The target was a JAB domain-containing protein from Paenibacillus. The site was a largely hydrophobic patch of helical surface, bordered by loops bearing polar and charged side chains. All structures and binding effects described here were computed, and none was measured in the laboratory.

Target sequence: MIYTSSHPQSQISIELDEQVLSAIYKHLTACHPLEGCGILLGECLDNSDIARRWRITEFKPAANRSPNPDRAFTLDPAVWVPCSLSPRLLGIVHNHPVSAPVPSLEDLKQLQSFGALIRIYMIVATEHKNPPNHSLYGVQSGEDLTYLLMKLQEH

Starting binder: METREERLYREDAALLSRRIDELEREIAAADGDDERERRERIARALRAILAQAEQFLAEEEARRRRQ

Co-folded model of the target and the binder:
């Protein structure tokens, strides 16, 4: 699957292997009705000034260490620490058990802690499991070291 | 008496604290801005998780004192 930005100033292309998407769906539907999470790893295909292209080739599930797993997530540090050091780190994924795959205010607040480390933020809506739907977001820098999410268009 | 959940958060806090201390030493020894800045970004992300674990542990201790 291929996801691209709709903005000509910021040409981003993300490839997601279908087997990786299937693994993501399997893990997060098994976590429902709680939030689950995991880490997206892969390769940089092109990082020129003109175009940025990444391919997500691996999903690492992580236990949700949040004390409120029905409505929040925290990546298991035993998984997150090694991945945060890896040059293959691309992003993270979690599910919304009830709501649409759109970032909440809490998601955006949490993003500020790790947004500098990732390029891809993925949300899976797991209320409907045939199949679950999802959205991919590119992480963009704002002013004063803030991070924003830009929805990517699936093709 | 410590619950299983408290033990997990203590283990998380210990792992995070050790790695943050290592990153801080690496930041102090870094030869270039790119290497230092990358490690600083990682340390910030880990401190957020550590703070959450520490908050949980503090809240459980307070709950025990009320019982």

The 67-residue minibinder met the site with two helices. The first ran from target Arg65 across Pro77 and Val81 to Leu85, while the second reached from Ala116 past Trp80 and Thr74 to Pro67. Each variant was made from, and compared with, the best design so far, called the baseline. All mutations were in the binder.

## Arg41Tyr and Gln52His

Arg41Tyr with Gln52His was predicted to weaken binding greatly. Binder Arg41 had rested against target Ala116, and Gln52 had hydrogen-bonded to target Thr74. With rings replacing both flexible side chains, the binder could not be placed reliably, leaving no new contacts to interpret.

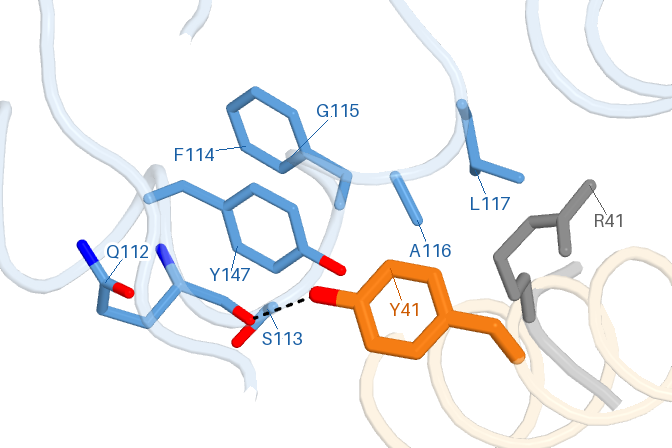
Arg41Tyr near target Phe114, Ala116 and Leu117, with the old side chain gray, the new one orange and target residues blue. Only one of the repeated predictions is pictured each time, with dashes for its possible hydrogen bonds; the text goes by what most predictions agree on, which may be fewer bonds.

## Phe56Trp

Predicted affinity rose with Phe56Trp, which became the baseline. Both the old and new rings lay against target Pro67, so no new partner explained the gain. Prolines stack well on aromatic faces, and the broader indole may simply have covered this one better.

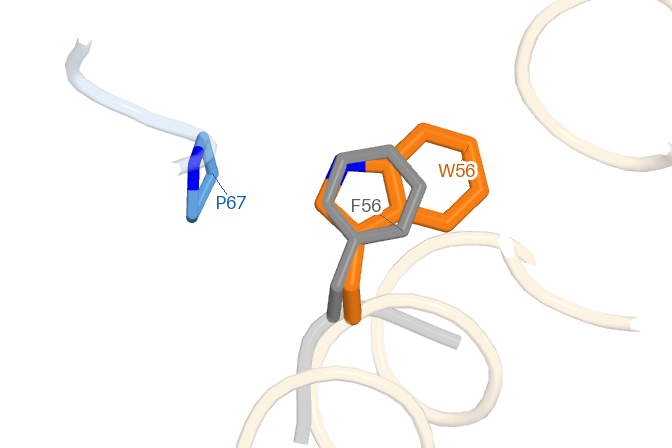
Phe56Trp beside target Pro67.

## Leu8Ala

Leu8Ala made the modelled interaction much weaker. The leucine had only grazed target Arg65, and alanine made no lasting contact. Yet the binder shifted: its Tyr9 left the Arg65 backbone for target Asp76, Pro77 and Ala78, and its Asp12 lost a salt bridge to Arg65. Leu8 apparently helped position the first helix.

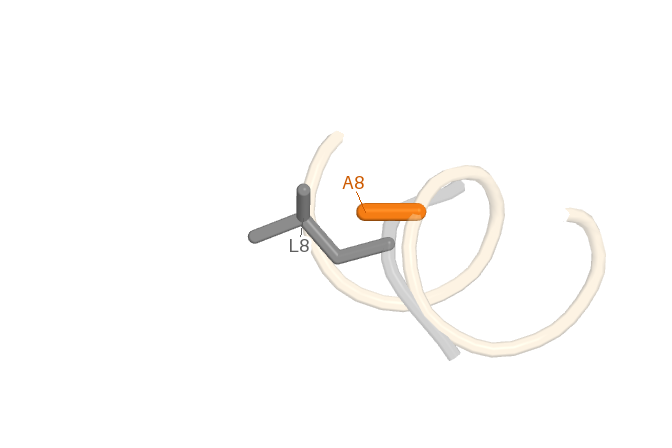
Leu8Ala, with the old binder laid onto the new pose.

## Ile49Val and Gln52Ile

Together, Ile49Val and Gln52Ile were expected to hurt binding. Val49 kept target Trp80 but traded Thr74 for Val81 and Ser84, while Ile52 touched Thr74 without being able to hydrogen-bond to it. The binder shifted, and its Tyr9 and Asp12 again released Arg65. A new salt bridge from binder Glu5 to that arginine seemingly did not compensate.

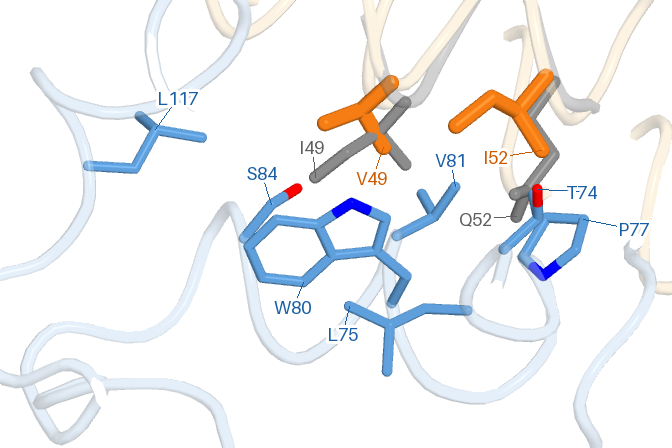
Ile49Val and Gln52Ile near target Thr74, Pro77, Trp80 and Val81, with the old binder superposed.

## Arg19Met

Arg19Met was predicted to be severely damaging. The arginine had lain across target Val81 and Leu85, hydrophobic partners that might seem to suit methionine, yet the variant had no dependable bound arrangement. The contacts did not explain this, though arginine may have served by offering both a greasy stem and a water-friendly tip.

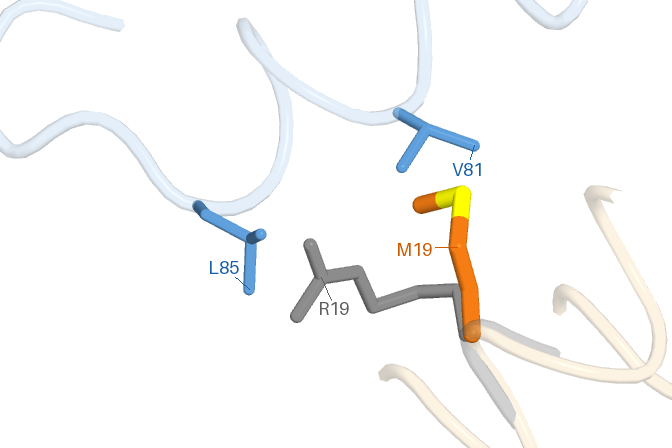
Arg19Met beside target Val81 and Leu85, with the variant laid onto the earlier pose.

## Ala45Thr and Ala48Gly

With Ala45Thr and Ala48Gly, predicted affinity fell sharply. Thr45 kept target Phe114 and added Trp80, Leu117 and a hydrogen bond to the Ser113 backbone, while Gly48 lost alanine's faint touch on Ser113. Further along, binder Ile49 left Thr74 and Gln52 left Pro67. Threonine and glycine both favor helices less than alanine does, which may have outweighed the added contacts.

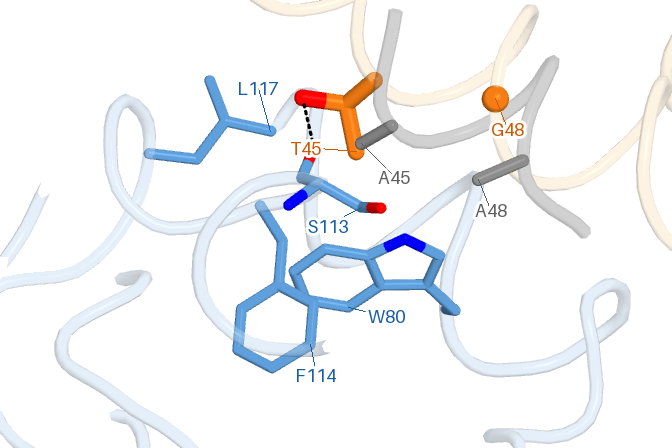
Ala45Thr and Ala48Gly near target Trp80, Ser113, Phe114 and Leu117.

## Arg41Gly

Arg41Gly was predicted to weaken binding. Where arginine had leaned on target Ala116, glycine merely brushed Ala116, Leu145 and Tyr147. The binder slid, and its distant Tyr9 and Asp12 let go of Arg65. Lost packing, a more flexible helix or both could have been responsible.

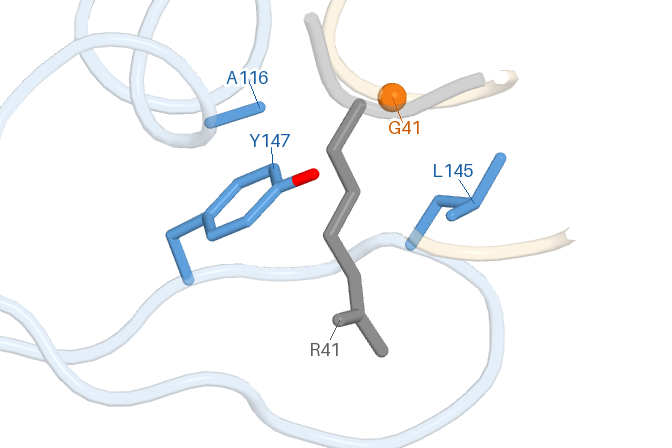
Arg41Gly near target Ala116, Leu145 and Tyr147, with the old binder superposed.

## Arg44Asn and Leu46Val

The modelled interaction became far weaker with Arg44Asn and Leu46Val. Arg44 had hydrogen-bonded to the backbone of target Gln112, and Leu46 had sat against Val81. Their shorter replacements lost those contacts, and the binder adopted a different pose, with Asn44 just reaching Ser113 and Leu145, and Val46 skimming Leu117.

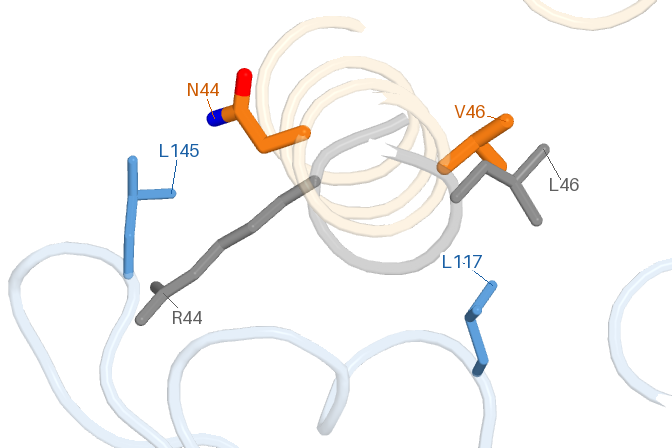
Arg44Asn and Leu46Val near target Leu117 and Leu145, with the old binder superposed.

## Arg41Glu and Leu46Ile

Arg41Glu plus Leu46Ile was expected to hurt considerably. Glu41 abandoned target Ala116 for Leu145 and a hydrogen bond to Tyr147, and Ile46 moved from Val81 to Leu117. In the shifted pose, binder Asp12 lost its salt bridge, and Tyr9 gave up its bond to the Arg65 backbone, though it formed another with that residue. The charge reversal and the altered branching could not be judged separately.

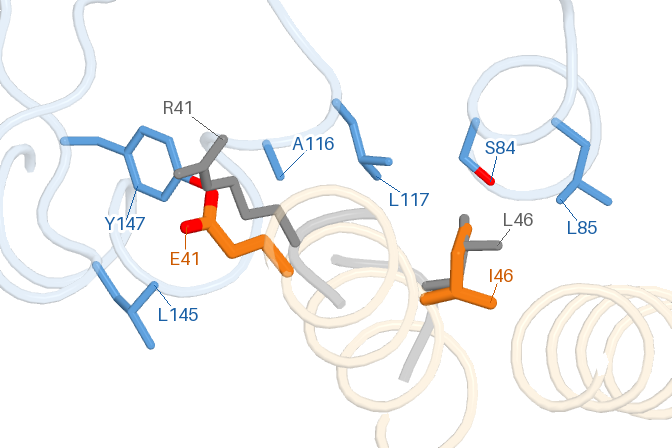
Arg41Glu and Leu46Ile near target Ala116, Leu117, Leu145 and Tyr147, with the old binder superposed.

## Asp12Gln and Ala48Asp

Predicted affinity dropped with Asp12Gln and Ala48Asp. Asp12 had paired with target Arg65 while sitting near the like-charged Asp76. Neutral glutamine removed both attraction and repulsion, and lay against Val81 and Pro82 in a different pose. Asp48, like alanine, scarcely reached Ser113. The salt bridge was probably worth the nearby repulsion, although this pair could not prove it.

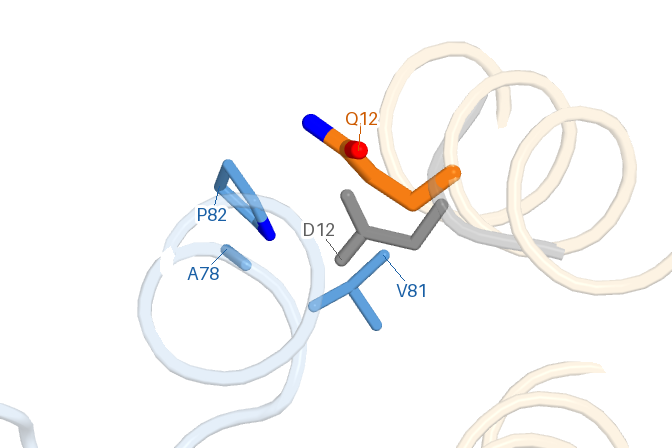
Asp12Gln near target Ala78, Val81 and Pro82, with the old binder superposed.

## Leu8Ile and Gln52Lys

Combining Leu8Ile with Gln52Lys was predicted to be damaging. The light touch at position 8 moved from target Arg65 to Ala78. Lys52 only skimmed Thr74 and Pro77, losing glutamine's hydrogen bond to Thr74 and its contact with Pro67. Neither replacement seemed to find a firm partner.

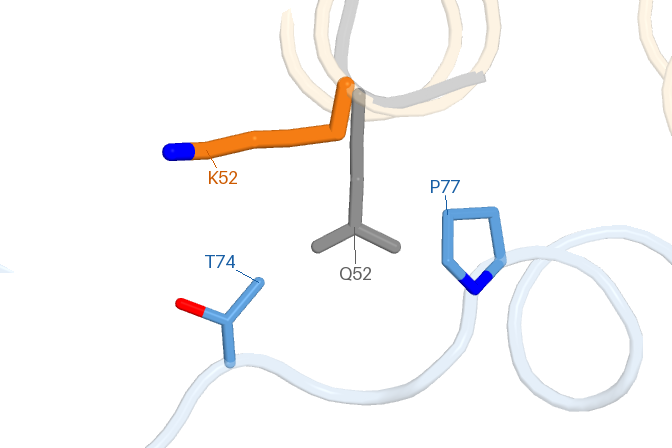
Gln52Lys near target Thr74 and Pro77, with the old binder superposed.

## Asp33Ser and Ala45Leu

Asp33Ser with Ala45Leu weakened the modelled interaction drastically, and no reliable complex emerged. Binder Asp33 had made no persistent target contact, whereas Ala45 had nestled against target Phe114. Crowding by leucine was the likelier cause, though an effect of serine on the binder's fold remained possible.

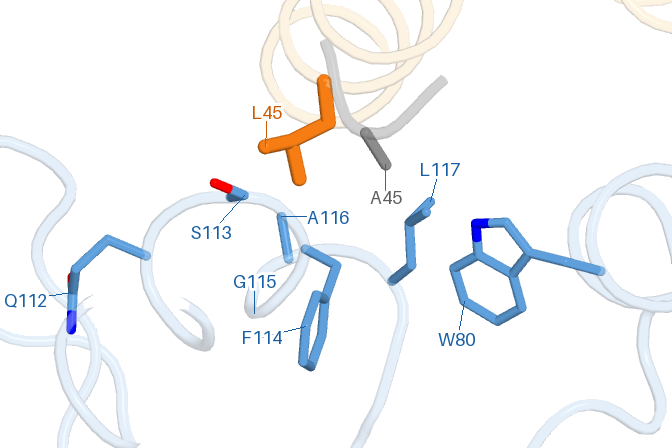
Ala45Leu near target Trp80, Ser113, Phe114 and Leu117.

## Leu8Glu and Ala45Leu

Pairing Leu8Glu with Ala45Leu also sent predicted affinity steeply down. Glutamate might have attracted target Arg65, which Leu8 had grazed, but the binder's position was too uncertain to tell. The recurrence with Ala45Leu suggested little room beside Phe114, although position 8 had already proved sensitive on its own.

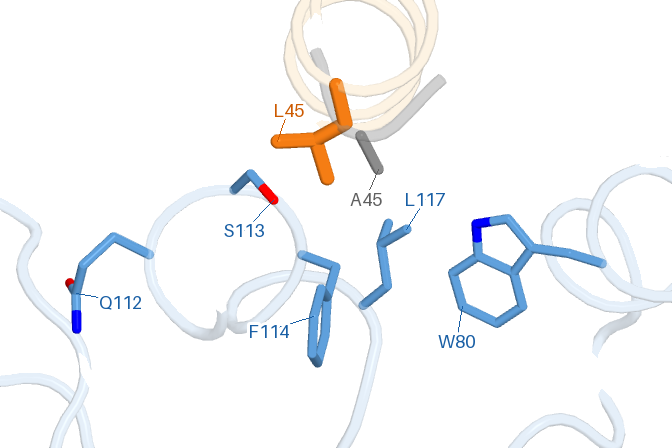
Ala45Leu near target Trp80, Phe114 and Leu117, with the variant laid onto the earlier pose.

## Leu46Phe and Ile49Asp

Leu46Phe with Ile49Asp was predicted to strengthen binding, and both joined Trp56 in the baseline. Phe46 kept target Val81 and extended to Ser84. Ile49 had pressed against Thr74 and Trp80, whereas Asp49 hydrogen-bonded to Trp80, whose indole NH is a natural donor for a carboxylate.

The second helix also changed partners elsewhere. Binder Ala45 exchanged Phe114 for Leu117, Gln52 released Pro67 and Thr74, and Trp56 spread onto Ser66 and Thr74. Broader aromatic packing and the new polar bond plausibly outweighed the losses, but neither mutation could be credited alone.

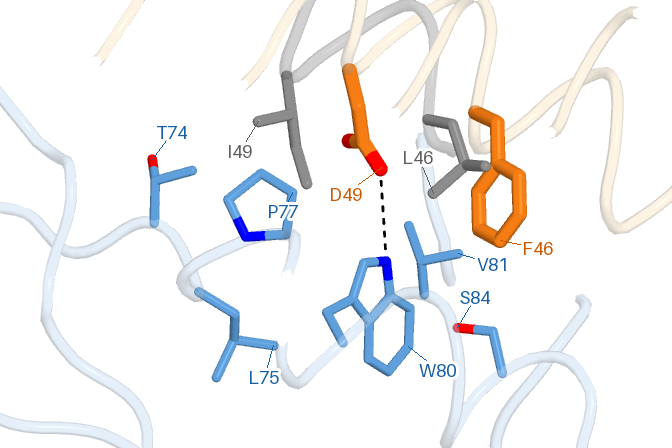
Leu46Phe and Ile49Asp near target Thr74, Trp80, Val81 and Ser84.

## Leu15Tyr and Arg19Leu

Leu15Tyr and Arg19Leu together were predicted to be highly damaging. Tyr15 retained target Pro77 and Ala78 and added Val81, which Leu19 touched just as arginine had. However, binder Leu8 lost its hold on Arg65, and Arg38 its hydrogen bond to the Leu85 backbone. Tyrosine's bulk may have disturbed the fit, though replacing Arg19 with a hydrophobic residue had been costly before.

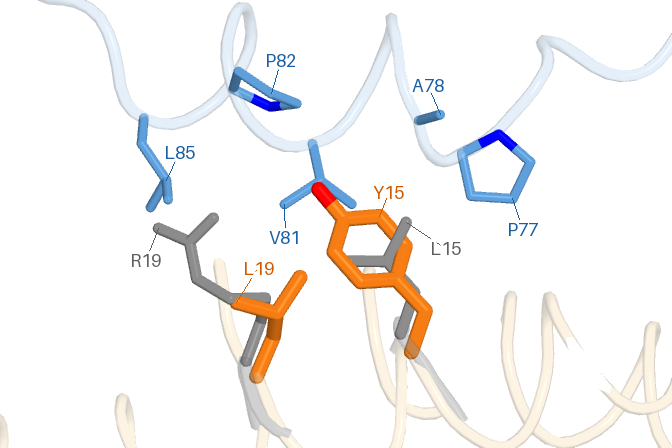
Leu15Tyr and Arg19Leu near target Pro77, Ala78, Val81 and Leu85.

## Leu8Tyr and Tyr9Val

Predicted affinity plunged with Leu8Tyr and Tyr9Val, and the binder found no convincing position. In the baseline, Leu8 had rested on target Arg65 and Tyr9 had hydrogen-bonded to its backbone. Valine's side chain could not make that bond, and a tyrosine one position earlier apparently could not stand in.

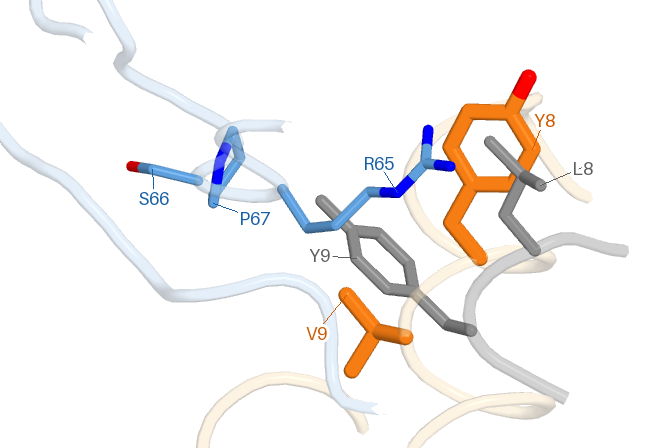
Leu8Tyr and Tyr9Val near target Arg65, Ser66 and Pro67.

## Tyr9Trp

Tyr9Trp alone was expected to hurt binding badly. Tryptophan lost the bond to the target Arg65 backbone and found no stable partner. As the binder shifted, its Leu8 left Arg65, Leu15 left Pro77 and Arg38 swapped Leu85 for Ala116, while Asp34 and Glu37 met target Leu145. Position 9 seemed to need tyrosine's well-placed hydroxyl more than aromatic bulk.

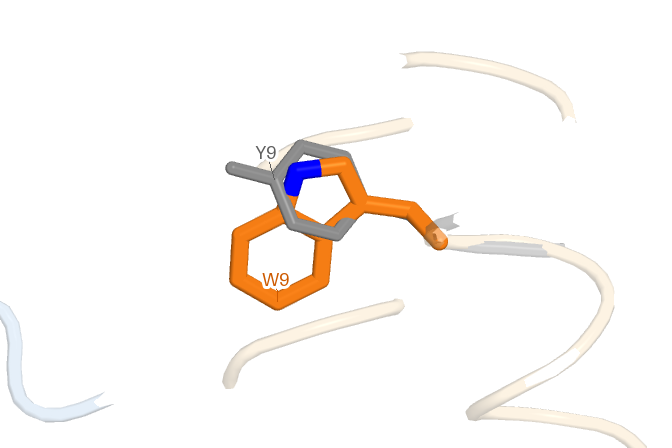
Tyr9Trp, with the old binder laid onto the new pose.

## Phe46Leu and Trp56Ile

The modelled interaction weakened with Phe46Leu and Trp56Ile. Leu46 kept target Val81 but lost Ser84, and Ile56 kept Pro67 but lost Ser66 and Thr74. Binder Gln52 regained its hydrogen bond to Thr74 and Leu15 reached Val81, apparently too little to offset the loss of both rings.

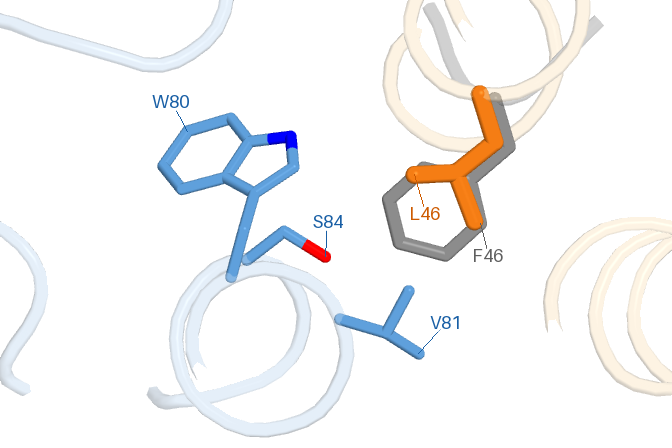
Phe46Leu near target Trp80, Val81 and Ser84.

## The best design and what the target wants

The best design carried Leu46Phe, Ile49Asp and Phe56Trp. It was predicted to bind far more strongly than the start, with a confidently modelled interface.

Final binder: METREERLYREDAALLSRRIDELEREIAAADGDDERERRERIARAFRADLAQAEQWLAEEEARRRRQ

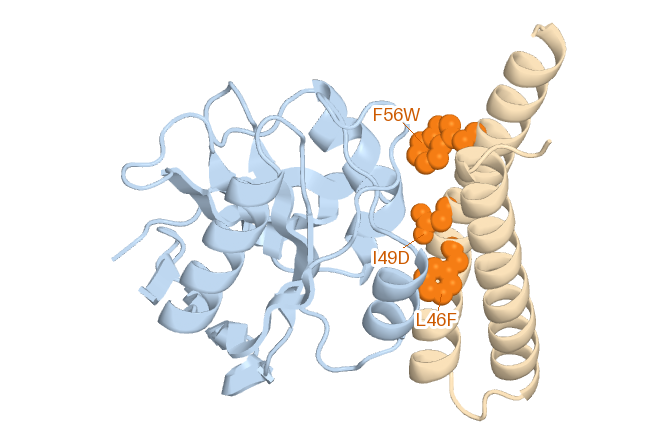
The final complex, with the target pale blue, the binder pale orange and the side chains that differ from the start as orange spheres.

On the first helix, the predictions favored a grip on target Arg65 through leucine at binder position 8, tyrosine at 9 and an acid at 12. Leu15 and Leu16 covered target Pro77, with Arg19 against Val81.

On the second helix, binder Arg38 bonded to the Leu85 backbone, Arg41 leaned on Ala116, and Ile42 and a small Ala45 met Leu117. The predictions favored tryptophan at 56 over target Pro67 and, as a pair, phenylalanine at 46 against Val81 and Ser84 with aspartate at 49 bonding to Trp80.

They argued against loosening the hold on Arg65 or replacing Arg19 or Arg41. Less certainly, since these came in pairs, they disfavored enlarging Ala45 or putting valine or isoleucine at 46. Extra local contacts were generally not predicted to help when established ones elsewhere around Arg65 or along the second helix were lost, unless, as with Phe46 and Asp49, the surrounding interface gained contacts too.